Interviewer: The target is a high-potential iron-sulfur protein from Pseudomonadota: MVSRRNFVKLAAVSASVPLLGQVSLSASAAEKVPADDPAALSLKYVEVASDATRTDKGGVAGADQICGNCRFYADSDTPDWGGCVLFQNRLVAKGGWCVGWVPAT

The starting binder is a nanobody: EVQLQESGGGLVQAGGSLRLSCAASGSFFKIPIYGWYRQAPGKQREVVAVILSDGTANYVDSVKGRFTISRDNAKNTVYLQMNSLKPEDTAVYYCNVDDLEGEDGDEWGKGTLVTVSS

The predicted pose of the binder on its target:
């Protein structure tokens, strides 16, 4: 029974612990959407927006549409890549695009 | 033109369940994307779940495993089954539809209030 009180002290220290949260974080955000992903193919996702034919939408010219200004995009710790809700929060290129694009505002 | 009508909101105790419905009326050239969004007091509206035209469901992490989005194409209706509700789920819930090729952008419902008491 000696270890419980010590483990509580360690648990209090671990309240400042990114190390324990590391397992959870690595499960949530590391994977980039592969080009052959079924959702990527269905939504015509490209990593470079100029590779797609983009029509005007929501008052935004097609040429101005990128993942980085899409409603579903969230910045990540990986530069120029962010999580996208439409791809189960996997990483998409900030300069990319898909047909599910909608303006952030 | 599309019109959206949400229903199913209300007051529920934490741990409880609610099912939201959103009926869409109007004609679509292509099968739309439906989404559920929510806006808590003093906060910006945020996405909760999106269901794609092929039926693929997507969720923000805070609701994954607790909420289920589904659609009934025959009724032009989308549902949000909310289980294991928490006080932080308290918000006005909005339905949204997007016609993927339309220049109009998307359409919003008027919202339905969900209050989760502790």
């Amino acid at each position: 029974m000696v270890s419980r009180r010590n483990f509580v002290k360690l648990a209090a220290v671990s309240a400042s612990v990114p190390l324990l949260g590391q397992v959870s974080l690595s499960a949530s955000a590391a994977e980039k959407v592969p080009a052959d992903d079924p959702a990527a193919l269905s939504l015509k996702y490209v990593e470079v927006a100029s590779d797609a034919t983009r029509t005007d939408k929501g008052g935004v010219a097609g040429a101005d549409q990128i993942c980085g200004n899409c409603r579903f995009y969230a910045d990540s710790d990986t530069p120029d890549w962010g999580g996208c809700v439409l791809f189960q929060n996997r990483l998409v290129a900030k300069g990319g695009w898909c047909v599910g694009w909608v303006p952030a505002t | 033109e599309v019109q959206l009508q949400e229903s199913g909101g209300g007051l529920v105790q934490a741990g409880g369940s609610l099912r939201l419905s959103c009926a869409a009326s109007g004609s679509f050239f292509k099968i739309p994307i439906y989404g559920w969004y929510r806006q808590a007091p003093g906060k910006q509206r945020e996405v909760v779940a999106v269901i794609l035209s092929d039926g693929t469901a997507n969720y923000v992490d805070s609701v994954k495993g607790r909420f289920t989005i589904s659609r009934d194409n025959a009724k032009n209706t989308v549902y949000l089954q909310m289980n294991s509700l928490k006080p932080e789920d308290t918000a006005v819930y909005y339905c949204n539809v997007d016609d993927l090729e339309g220049e109009d952008g998307d359409e919003w419902g008027k919202g339905t209030l969900v209050t989760v008491s502790s």

With each chain numbered sequentially, where do they meet?

Designer: Mostly on target loops. The binder's framework and CDR2 cover the target's Phe72, Val85 and Leu86 and hydrogen-bond to Gln88 and Asn89, while CDR3 aspartates pair with the target's Lys57 and Arg71. All structures and outcomes here are predicted, not measured.

Interviewer: The first round is N58L, in CDR2. Is it a predicted upgrade or downgrade?

Designer: A large downgrade. The binder's Asn58 rests on the target's Val85 and Leu86 and hydrogen-bonds to the Gln88 backbone. Leucine cannot make that bond, which may be why no reliable complex emerges.

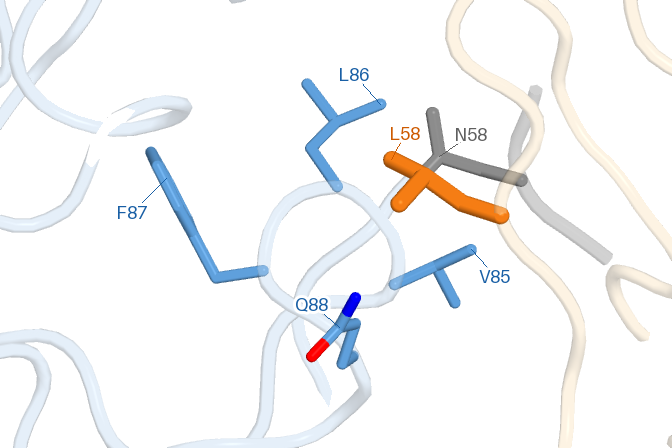
N58L near the target's Val85, Leu86 and Gln88, with the old side chain gray, the new one orange and target residues blue. These views use one predicted model apiece and draw its polar contacts as dashes; the discussion ignores those that don't recur across predictions.

Interviewer: Is predicted binding lower or higher after D99E, in CDR3?

Designer: Essentially the same. Neither acid holds a consistent contact with the target, so the starting design remains the current lead.

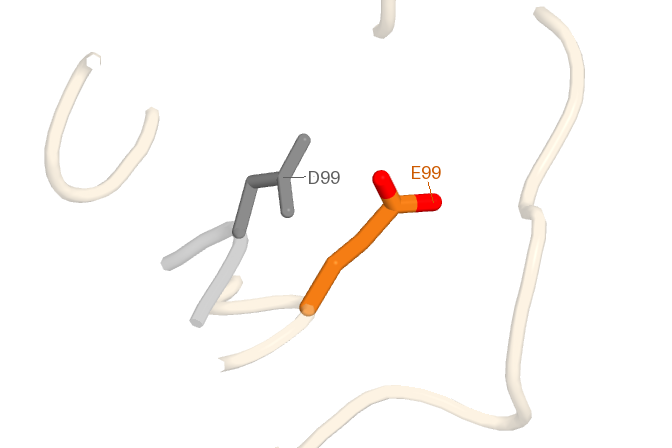
D99E, with no target residue close enough to draw.

Interviewer: Is G105P expected to keep, gain or lose binding?

Designer: It is likely to lose binding. The binder's Gly105 only grazes the target's Gly58, yet proline leaves the docking uncertain. Its ring may restrict a backbone shape that CDR3 needs.

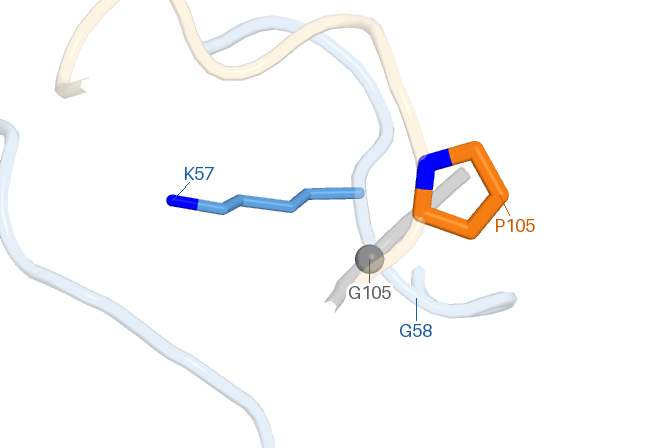
G105P near the target's Lys57 and Gly58.

Interviewer: Would L52F+E101G be worth keeping?

Designer: No, predicted binding declines sharply, with no dependable placement on the target. The binder's Leu52 only brushes the target's Leu86, and its Glu101 has no stable partner. Neither substitution can be blamed alone.

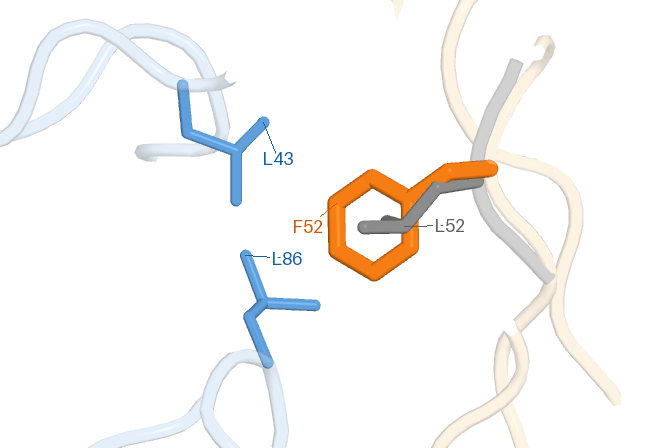
L52F, overlaid on the earlier design's pose, near the target's Leu43 and Leu86.

Interviewer: Should D54S+N58W go forward?

Designer: No, it seems to badly undermine modelled binding, leaving no settled complex. The binder's Asp54 has no lasting contact, while bulky tryptophan replaces the hydrogen-bonding Asn58. I suspect the tryptophan, given the leucine result, but the pair cannot prove that.

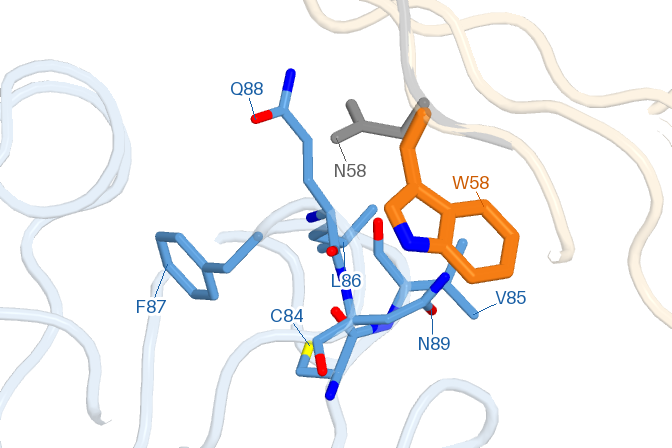
N58W, overlaid on the earlier design's pose, near the target's Val85, Leu86 and Gln88.

Interviewer: Is D98H, in CDR3, an upgrade or a downgrade?

Designer: A predicted upgrade, and it becomes the current lead. The binder's Asp98 forms a salt bridge with the target's Lys57, whereas histidine lies against Phe72 and Val102. The binder's Leu100 now reaches the target's Leu43 and bonds through its backbone to Lys57. These gains apparently outweigh losing the bridge and some packing by the binder's Val47 and Val50.

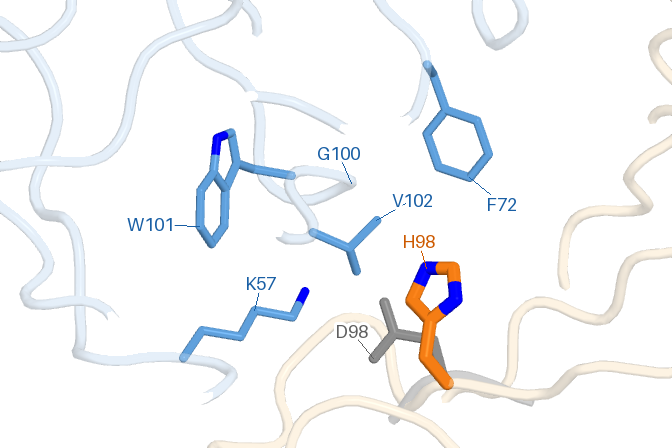
D98H near the target's Lys57, Phe72 and Val102.

Interviewer: Does modelled binding go down or up with N58V?

Designer: Far down, and the binder finds no convincing position. Valine is small, so bulk alone is an unlikely explanation. Like leucine, it cannot bond to the target's Gln88 backbone.

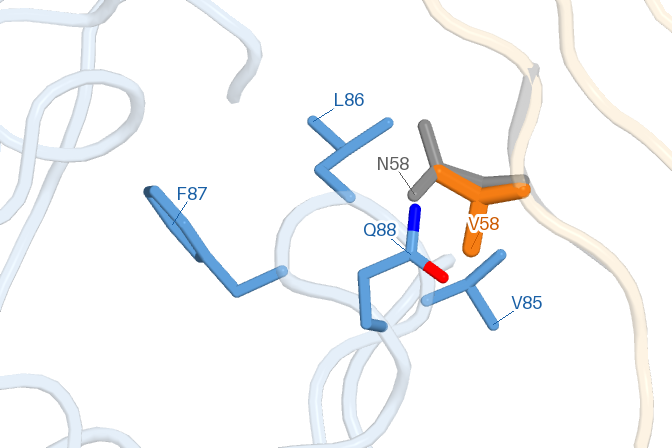
N58V, overlaid on the earlier design's pose, near the target's Val85, Leu86 and Gln88.

Interviewer: What is expected of N58M?

Designer: A likely loss of binding. Flexible methionine still lies against the target's Val85 and Leu86, and the binder's Val47 regains the target's Phe72. But the bond to Gln88 is gone, suggesting that packing cannot replace it.

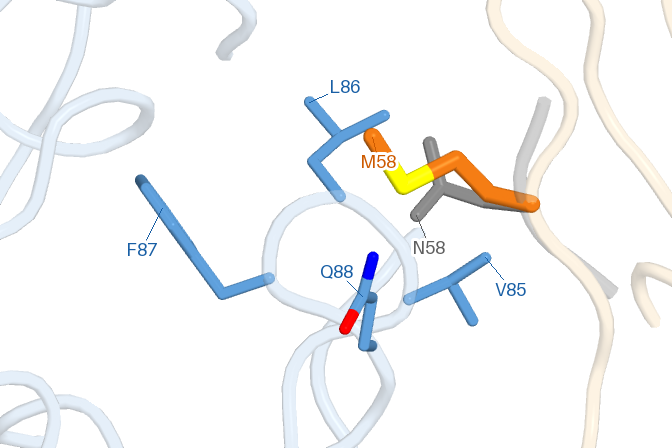
N58M near the target's Val85, Leu86 and Gln88.

Interviewer: Would L52F+E103G be worth adopting?

Designer: Yes, predicted binding improves, and both join the current lead. The binder's Phe52 packs against the target's Leu43 and Leu86, a nonpolar surface suited to its ring, while Gly103, like the glutamate it replaces, only skims the target.

The binder's Val47 and Val50 pick up the target's Phe72 and Val85, respectively. Its Asn58 shifts its hydrogen bond from Gln88 to the Val85 backbone and stops packing on Leu86, and its Leu100 loses the bond to Lys57. The credit belongs to the pair.

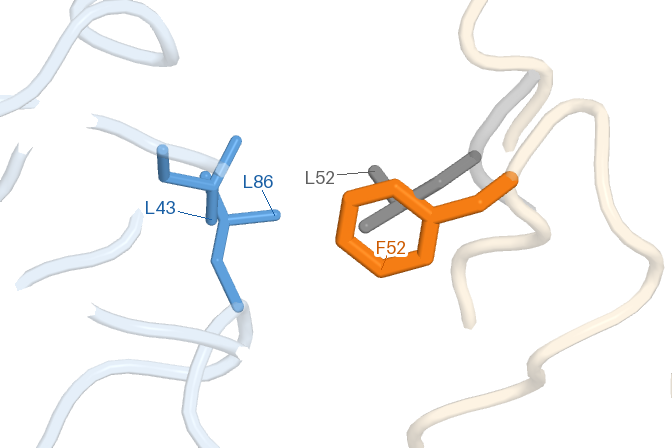
L52F near the target's Leu43 and Leu86.

Interviewer: Should G102E be carried along?

Designer: It is optional, as modelled binding seems unaffected, and it is left out. The binder's Gly102 brushes the target's Lys57, but glutamate finds no steady partner despite that nearby positive charge. The binder's Phe52 also slips off the target's Leu43 at no evident cost.

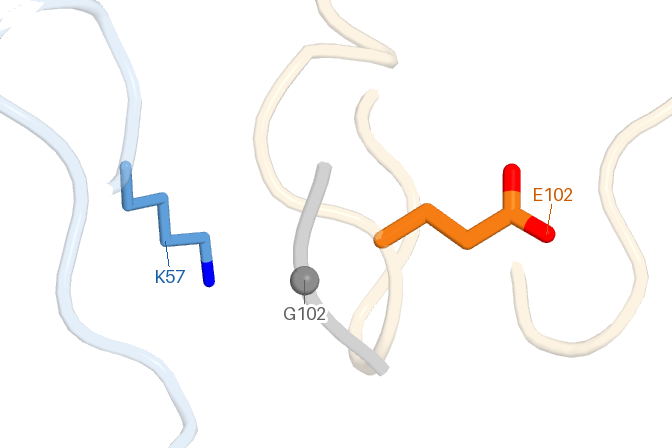
G102E near the target's Lys57.

Interviewer: This round puts D99E on the current lead. Upgrade or downgrade?

Designer: A predicted upgrade, and it is kept. The binder's Asp99 only grazes the target's Lys57, but Glu99 and Leu100 both hydrogen-bond to it through their backbones, and Glu101 settles against the target's Val99. The longer side chain probably helps indirectly, through loop shape. Its earlier neutral result suggests that this depends on the intervening substitutions.

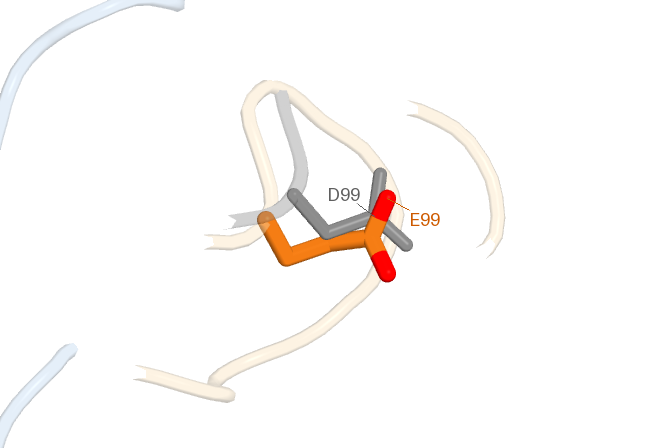
D99E, with no target residue near enough to show.

Interviewer: Is predicted binding lower or higher with E101G alone?

Designer: Essentially the same, so glutamate stays. The binder's Glu101 forms a salt bridge with the target's Lys44 and leans on Val99. Glycine instead makes backbone hydrogen bonds to Lys57 and Val99, while the binder's Leu100 loses its own to Lys57. The exchange seems to balance, leaving the earlier L52F+E101G result unexplained.

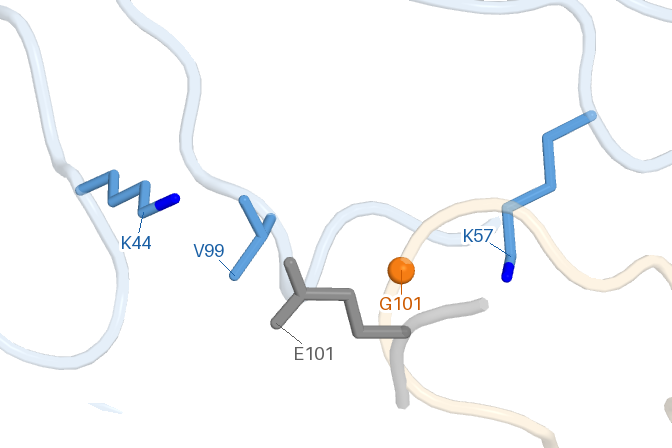
E101G near the target's Lys44, Lys57 and Val99.

Interviewer: Is N58Q expected to keep, gain or lose binding?

Designer: It is likely to lose a great deal. The binder's Asn58 now hydrogen-bonds to the backbone of the target's Val85 and Leu86, whereas glutamine only packs against them. Both carry an amide, so the extra carbon probably puts it out of position.

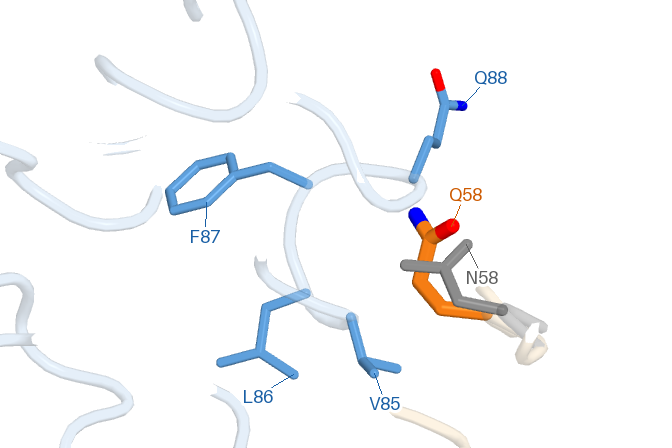
N58Q near the target's Val85 and Leu86.

Interviewer: Would L100W be worth keeping?

Designer: No, predicted binding declines steeply. Tryptophan retains leucine's packing on the target's Leu43 and backbone bond to Lys57, and also reaches Val99 and Gly100. The contacts do not explain the drop, but touching more of the target is no guarantee of improvement.

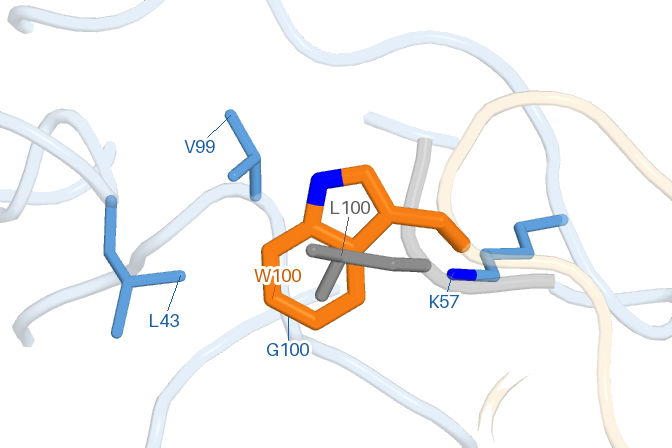
L100W near the target's Leu43, Lys57, Val99 and Gly100.

Interviewer: Should D106Y go forward?

Designer: No, it seems to undermine modelled binding severely. The binder's Asp106 forms a salt bridge with the target's Arg71. Tyrosine removes the charge and adds bulk, and either could be why no reliable docking remains.

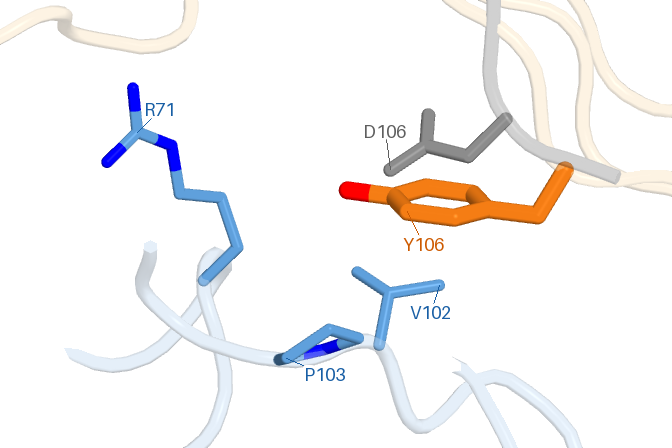
D106Y near the target's Arg71, Val102 and Pro103.

Interviewer: Is D54S alone an upgrade or a downgrade?

Designer: A predicted upgrade, and it enters the current lead. Neither aspartate nor serine holds a steady target contact, so the contacts offer no reason. The result does point further toward tryptophan as the problem in D54S+N58W.

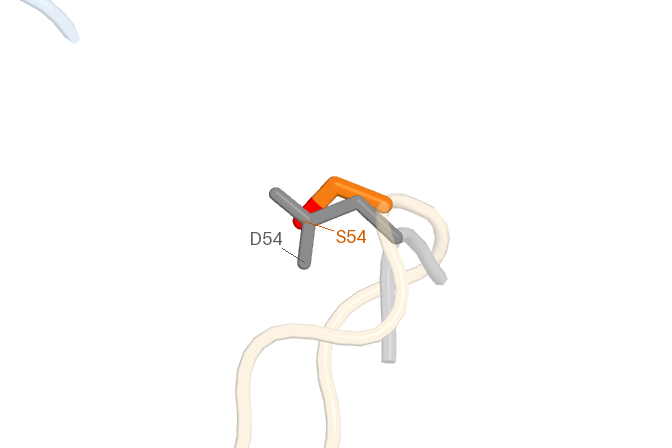
D54S, with no target residue close enough to draw.

Interviewer: Which design comes out best overall?

Designer: The one carrying L52F+D54S+D98H+D99E+E103G, predicted to bind far better than the start, with a confidently modelled interface: EVQLQESGGGLVQAGGSLRLSCAASGSFFKIPIYGWYRQAPGKQREVVAVIFSSGTANYVDSVKGRFTISRDNAKNTVYLQMNSLKPEDTAVYYCNVHELEGGDGDEWGKGTLVTVSS

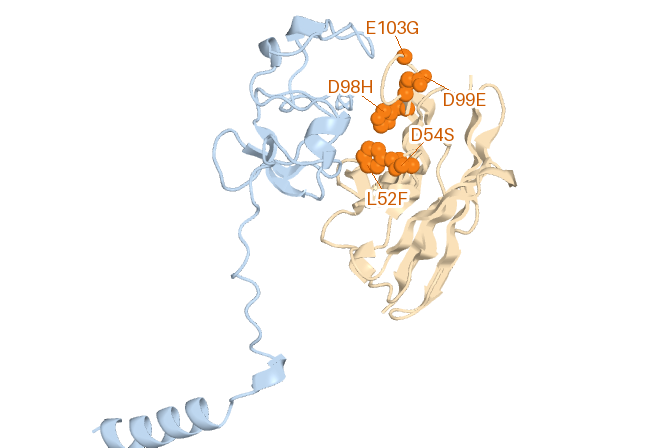
The final complex, with the target pale blue, the binder pale orange and side chains that differ from the start as orange spheres.

Interviewer: What does this target want from a binder?

Designer: The predictions favor nonpolar packing bordered by well-placed polar groups. The binder's Val47 and Val50 cover the target's Phe72 and Val85, Phe52 meets Leu86, His98 lies on Phe72 and Val102, and Leu100 sits on Leu43.

Around these, they favor the binder's short Asn58 amide for the target's Val85 and Leu86 backbone, and an acid at 106 for Arg71, which the binder's Tyr37 and Asn96 also contact. The binder's Tyr59 backbone and Asp61 bond to the target's Asn89, while the backbone of Glu99 and Leu100 holds Lys57. Serine is preferred at binder position 54, and positions 101 and 102 accept glycine or glutamate.

In the binder, the predictions argue against replacing Asn58, even with glutamine, and against tryptophan at 100, proline at 105 and tyrosine at 106.